Design review of a minibinder against an Acinetobacter membrane-binding protein

The target is a membrane-binding protein from Acinetobacter, possibly a single domain of it: MKTIPLLLSACLMSFTMVGCTSLQTTHSPSTTMATTEPVIAYFAPDAGEEACECGLVMDQGYSLTPVENGYFRKLLGRDKDGRFLVQDFYQNSRKKQSDPFWIKAPQGLNSFDSKYVDGEVVGYFENGKVSFKSTSQDQRSVGKTETYYSNGQLGLQEEYSDDQPIVQKVWYEDGKPAAELKLSPSEDYSILDSKVWDQQGNLIQDEQHAQEILDELYQKLNQ

The starting binder is a 64-residue minibinder: MLTEEQKEFLKKLDEAAVKILKEGGFPYGGKEKNALIMFAYSIRVARKNQEAYEKFMKKFEKLR

Predicted structure:
Amino acid sequence: MKTIPLLLSACLMSFTMVGCTSLQTTHSPSTTMATTEPVIAYFAPDAGEEACECGLVMDQGYSLTPVENGYFRKLLGRDKDGRFLVQDFYQNSRKKQSDPFWIKAPQGLNSFDSKYVDGEVVGYFENGKVSFKSTSQDQRSVGKTETYYSNGQLGLQEEYSDDQPIVQKVWYEDGKPAAELKLSPSEDYSILDSKVWDQQGNLIQDEQHAQEILDELYQKLNQ
Amino acid sequence: MLTEEQKEFLKKLDEAAVKILKEGGFPYGGKEKNALIMFAYSIRVARKNQEAYEKFMKKFEKLR
Repeated sequence: MKTIPLLLSACLMSFTMVGCTSLQTTHSPSTTMATTEPVIAYFAPDAGEEACECGLVMDQGYSLTPVENGYFRKLLGRDKDGRFLVQDFYQNSRKKQSDPFWIKAPQGLNSFDSKYVDGEVVGYFENGKVSFKSTSQDQRSVGKTETYYSNGQLGLQEEYSDDQPIVQKVWYEDGKPAAELKLSPSEDYSILDSKVWDQQGNLIQDEQHAQEILDELYQKLNQ
Repeated sequence: MLTEEQKEFLKKLDEAAVKILKEGGFPYGGKEKNALIMFAYSIRVARKNQEAYEKFMKKFEKLR
């Protein structure tokens, strides 16, 4: 229920406007690691109940001050090509939310926008277990993207290939297969094929029942 | 079984979801992208019959 307005709000917030004022870095583009690790951004937590897709999506950039239950980002260094090495942390516990990763443009420093990410990102639940892995190249997901349940079990995997359908696999929290979907590779994530199993391994024939199972699993995975 | 008005509504909603999926820029971690994919799937199911449409609309109206 909350997923859809949150989804639309979050998508609208991230979708339409990187209209934040440019964060200018006037420093020489040298290939030095930072001698300190300054906090360069604070972020609100994901998925608020009060997220209003209409009024709040416009210019909701980063915060200049800590946000309770949010995140903060450290700048770790730069390379010769002008990429920024950053790492994200949970605000309250100060545990890492990600491994260090590269952002290729200043516009990405004050956002979670994946299109500015260059290479692999590994993210973590606050309990320290891996929550996701993804790789970006040229503003696109490449290879495998993986999402985990908080118990450490792989819950969702998407495999991207230029010439093939995107293959999405979903598992229950106990590791049993739940679904395999083939999505249009080029345009719209249209479902070309879908198989959904119950926890006993029976193929679900009723599409509405299958959709309800997937909704529940995605809700758990997106916690 | 669906009325033409209901079909047109779902078509427009699907086109909006697809447009957002194509444009990308989702937060890293994948939550928002995955939820939008599932929203698009639920639209496909809702197009199948009136019962599915009504269940979808009940959820959708609570989100507005």

All structures here are computer models, and every effect on binding is predicted from them rather than measured.

The first variant makes G25N in the binder's loop after helix 1, where glycine only grazes target D113 and S114. Following this substitution, the binder is predicted to bind far more tightly. N25 rests against target D113 and K115, and the pose shifts, adding a hydrogen bond from binder N34 to target E158. A small polar side chain probably suits this charged surface. This variant becomes the template, the best design so far, on which further substitutions are made.

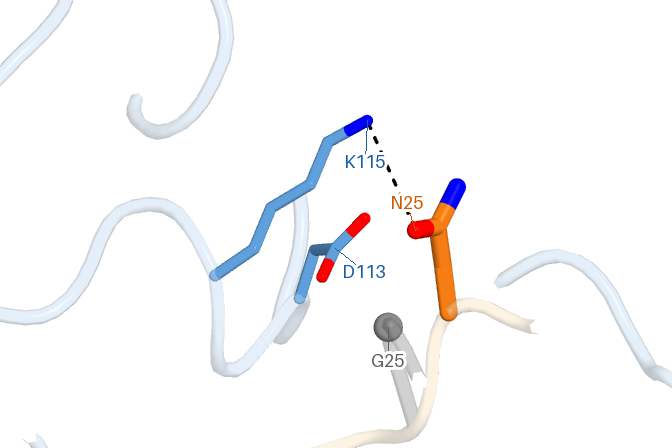
G25N beside target D113 and K115, with the old side chain gray, the new one orange and target residues blue. Throughout, dashed lines are the polar contacts of just the one model drawn; the text counts only contacts that most of the models share.

G30H changes a loop glycine with no steady target contact. The predicted outcome, compared with the template, is a large loss. H30 hydrogen-bonds to target S141 and Y160 and leans on T145. These contacts do not explain the loss, though an accompanying shift in pose may contribute.

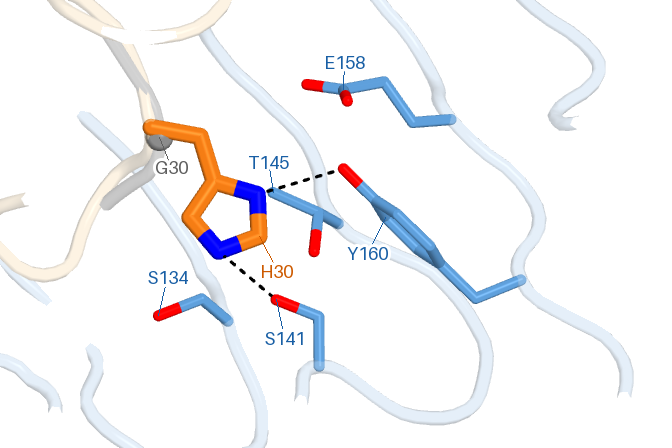
G30H with target S141, T145, E158 and Y160.

P27G and M38Q together change a loop proline that skims target F112, D113 and S114, and a helix 2 methionine lying against target Y218. Modelled binding deteriorates sharply. G27 makes little contact, while Q38 hydrogen-bonds to target Q168 and Y218. The pose moves and binder N34 loses its bond to target E158, a possible cost that either substitution could cause.

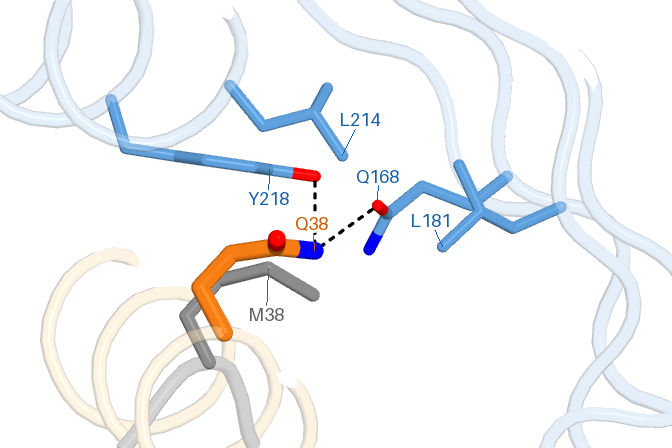
M38Q in the paired variant, with target Q168, L181, L214 and Y218.

M38Q alone replaces the same methionine against target Y218 and keeps the proline. The prediction places it below the template. Q38 again bonds to target Q168 and Y218, while binder N34 loses its bonds to target E158 and Q168, so glutamine may disturb a useful polar network. The pair fares worse, suggesting that P27G adds a cost in that setting.

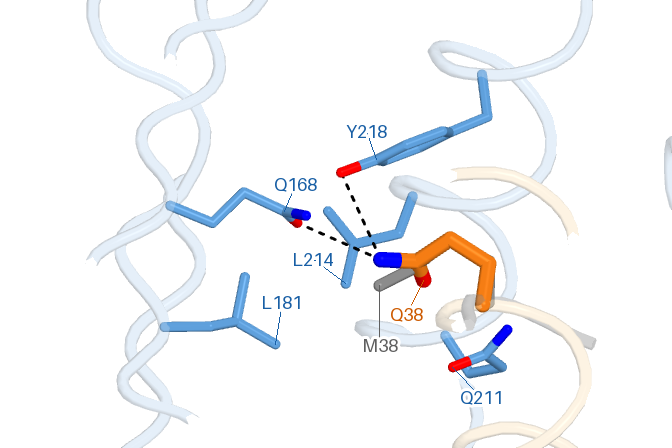
M38Q alone, with target Q168, L214 and Y218.

K55I replaces a helix 3 lysine that forms a salt bridge with target E212. One would expect this variant to bind more weakly than the template. I55 touches target Q208 in a shifted pose, which probably cannot make up for the missing charge pair.

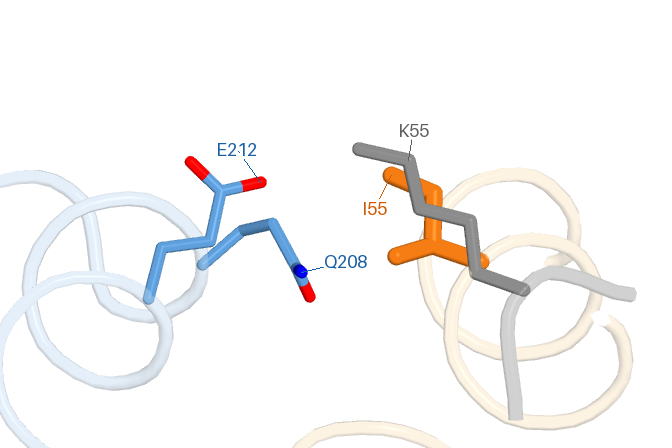
K55I with target Q208 and E212.

The next variant combines P27G, G30H and K31R. Binder P27 and G30 have little or no target contact, while K31, at the start of helix 2, hydrogen-bonds to target S131 and lies against T147 and N222. With these substitutions, the binder is predicted to bind more tightly, and all three enter the template. In a shifted pose, G27 makes a backbone hydrogen bond with target G48, and H30 bonds to target S141, E158 and Y160. R31 reaches target F125 and bonds to the backbone of S131, Y148 and L221. Arginine's many hydrogen-bond donors may anchor an arrangement that suits the other two residues, both seen earlier in losing variants, but its share is not isolated.

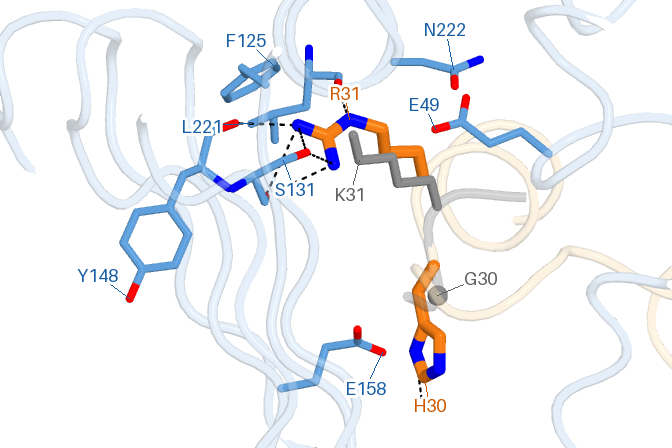
K31R and G30H with target F125, S131, Y148, E158 and L221.

A52N changes a helix 3 alanine that just brushes target Q208. Against the template, the computed outcome is a wash. Binder N52 and K55 now both touch target Q208, but the loop's bond to target G48 disappears, perhaps cancelling any benefit. The template keeps alanine.

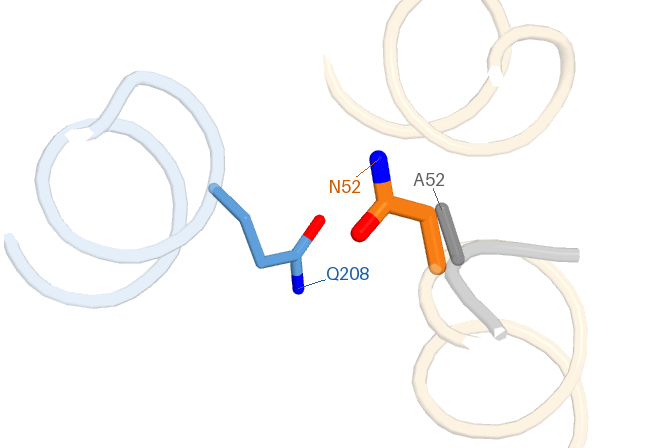
A52N beside target Q208.

L21Q and G27S alter a helix 1 leucine resting on target Y189 and the glycine bonded to target G48. Predicted binding deteriorates greatly, and the model finds no reliable pose from which to read contacts. Lost hydrophobic packing or reduced loop freedom could be responsible.

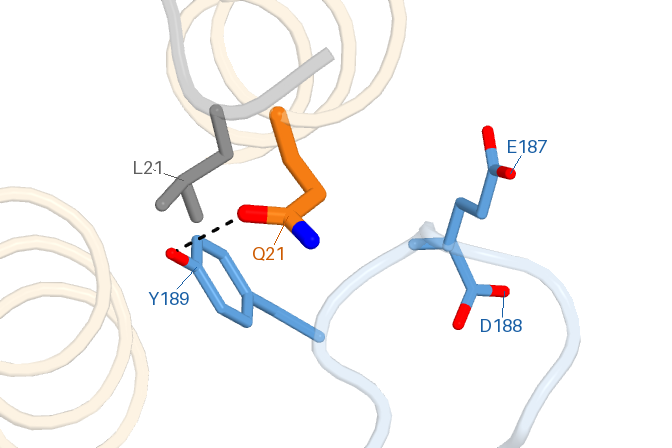
L21Q with target E187, D188 and Y189.

M38Q returns on the current template, where the methionine sits among target I191, L214 and Y218. The calculation puts it far below the template. Q38 touches target D215 and Y218 but leaves I191 and L214. Glutamine loses in both backgrounds, which suggests that this patch prefers a nonpolar side chain.

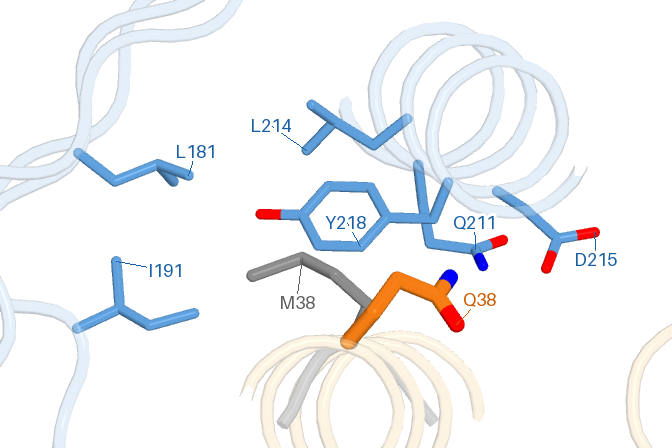
M38Q with target I191, L214, D215 and Y218.

E32H, F39M and S42Q all fall in helix 2. Binder E32 lies against the like-charged target E49, F39 against target I4 and L8, and S42 against target Q211. One would expect this variant to bind far more weakly than the template. H32 and Q42 hydrogen-bond to target E49 and D215 respectively, but M39 has no steady partner. The pose shifts, and binder H30 and N34 both lose their bonds to target E158. These losses may outweigh the relief of charge repulsion, though no single substitution can be blamed.

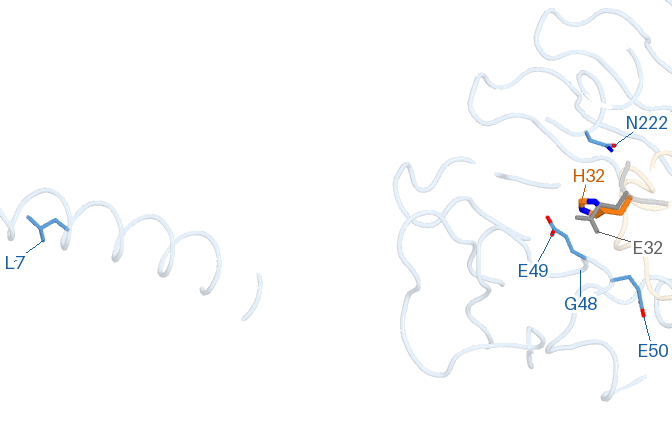
E32H with target G48, E49 and E50.

I20A shortens a helix 1 isoleucine that touches target C11. After this substitution, the binder is predicted to bind about as tightly as the template. A20 has no steady target contact, so the original one seems dispensable. The template retains isoleucine.

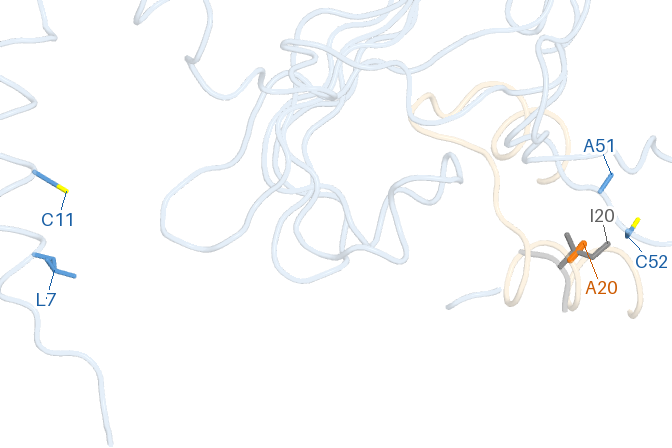
I20A with target L7, C11, A51 and C52.

V18N replaces a helix 1 valine lying against target D188. Relative to the template, the modelled outcome is a large loss. N18 hydrogen-bonds to the backbone of target P185 and S186, and the binder shifts, giving up the bonds from G27 to target G48 and from H30 to target E158. Satisfying the new amide may pull the loop out of place.

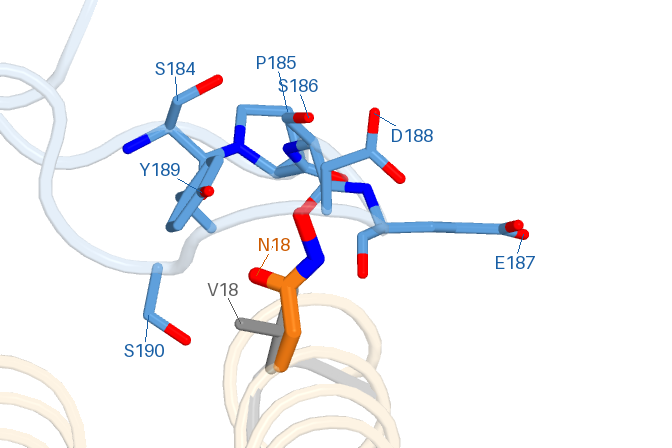
V18N with target P185, S186 and D188, the old binder laid onto the new pose.

L36A trims a helix 2 leucine that has no steady target contact. Computed binding deteriorates markedly. A36 has none either, yet the pose shifts and the same loop bonds to target G48 and E158 break. The leucine may support the binder's own fold and so position the interface indirectly.

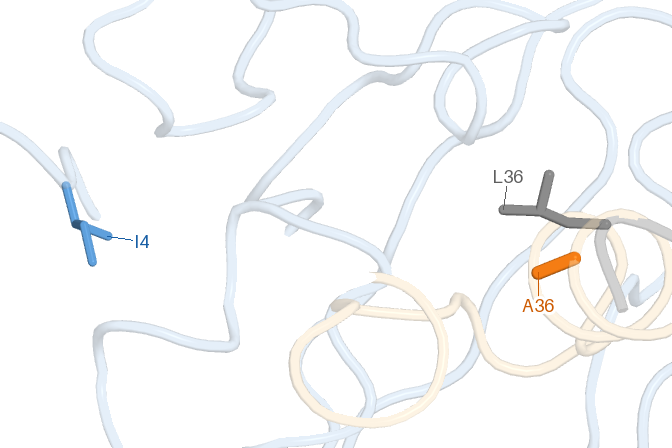
L36A with target I4.

N34E changes the helix 2 asparagine that hydrogen-bonds to target E158 and Q168 and touches L156 and Y218. The prediction places it far below the template. No dependable pose emerges, but a negative charge beside target E158, together with the loss of a hydrogen-bond donor, is a plausible cause.

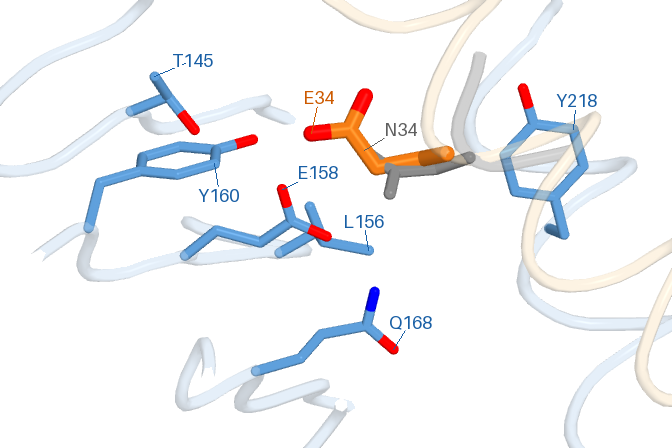
N34E with target L156, E158, Q168 and Y218.

G27N, E32G and Y41M come together. Binder G27 bonds to target G48 and E32 touches target E49, while Y41 in helix 2 bonds to target E207 and lies along I191, Q211 and L214. One would expect weaker binding than with the template. In a shifted pose, N27 only grazes target F112 and S114, G32 has no steady contact, and M41 meets target L181 and I191. Looser anchoring of the loop may matter, but the effects cannot be separated.

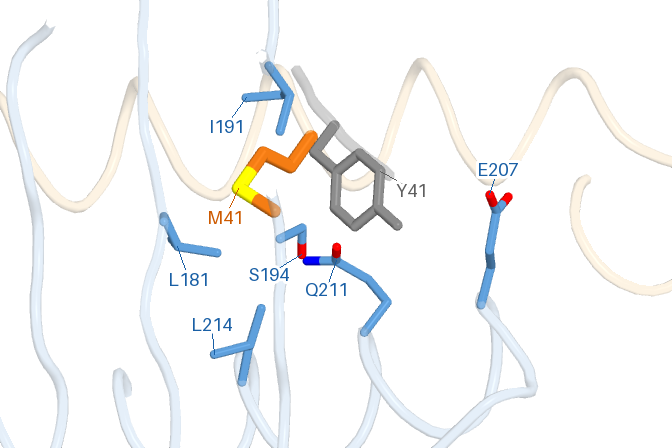
Y41M with target L181, I191, E207, Q211 and L214.

H30F replaces the loop histidine that hydrogen-bonds to target S141, E158 and Y160. Following this substitution, the binder is predicted to bind far less tightly. The pose shifts, and F30 lies against target S114, S134, S141 and T145 without those bonds. In this template, the site appears to need the ring's polar nitrogens.

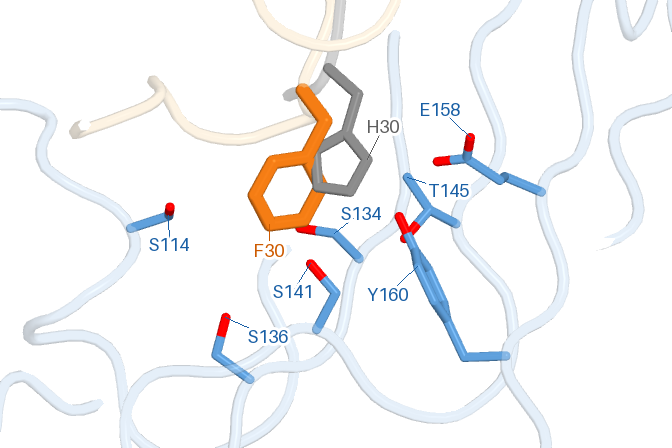
H30F with target S134, S141, T145, E158 and Y160.

Y28F removes the hydroxyl from a loop tyrosine that nestles among target F101, F112, V117, V121 and F132 and bonds to R73 and the S111 backbone. The predicted outcome against the template is a loss. F28 keeps the packing but lacks both of those bonds, which points to a real contribution from the hydroxyl.

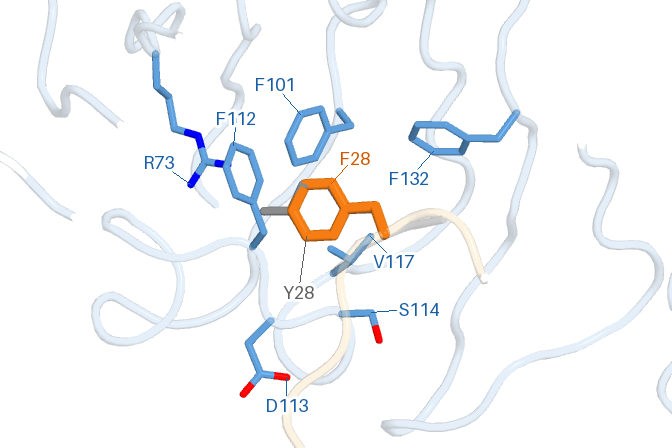
Y28F with target R73, F101, F112, V117 and F132.

Y41Q and A52N change the tyrosine that contacts target I191, E207, Q211 and L214 and the alanine near target Q208. Modelled binding improves, and both substitutions are kept. Q41 retains target I191 and Q211, binder N52 and K55 touch target Q208, and binder K48 gains contact with target E207. Since A52N alone is neutral, the gain probably comes from Y41Q, by itself or together with N52. The smaller side chain may let this end of helix 2 settle against the target.

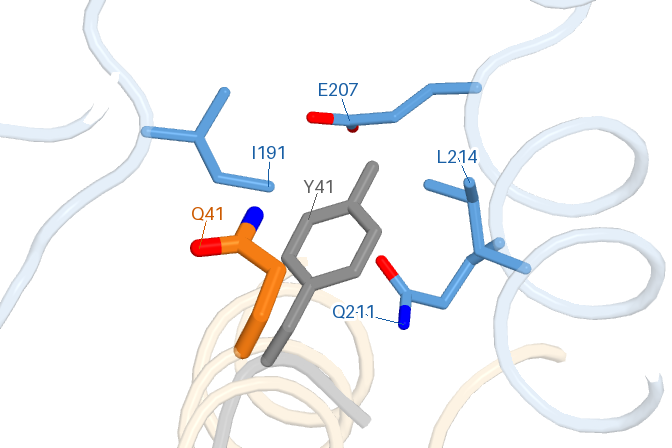
Y41Q with target I191, E207, Q211 and L214.

The best design overall carries G25N, P27G, G30H, K31R, Y41Q and A52N, and is predicted to bind far more tightly than the starting binder: MLTEEQKEFLKKLDEAAVKILKEGNFGYGHREKNALIMFAQSIRVARKNQENYEKFMKKFEKLR

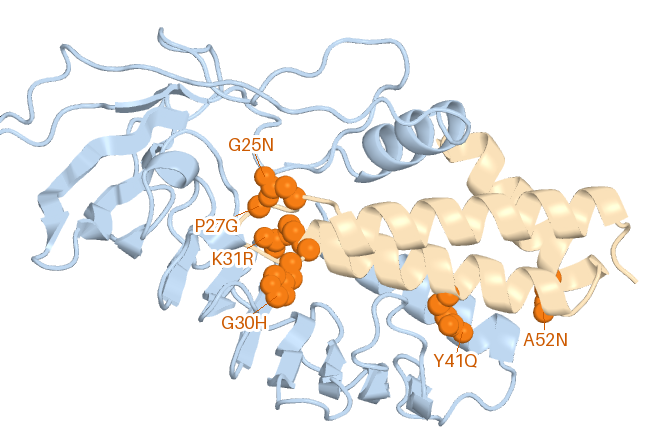
The final complex, with the target pale blue, the binder pale orange and side chains that differ from the start as orange spheres.

The predictions favor a binder whose loop combines aromatic packing with well-placed hydrogen bonds. That means asparagine at 25 beside target D113, and tyrosine at 28 in the hydrophobic pocket with its hydroxyl reaching target R73. Glycine at 27, histidine at 30 and arginine at 31 are favored as a set, with the histidine facing target E158 and Y160 and the arginine bonding to target backbone.

Along the binder's helices, they favor a neutral amide at 34 beside target E158, methionine at 38 against target I191, L214 and Y218, and lysine at 55 opposite target E212. They also favor glutamine at 41 in company with asparagine at 52, and keeping the nonpolar residues at 18, 36 and probably 21, while position 20 tolerates alanine. They argue against an acid at 34, glutamine at 38, phenylalanine at 28 or 30, and new hydrogen bonds that come at the expense of those to target E158.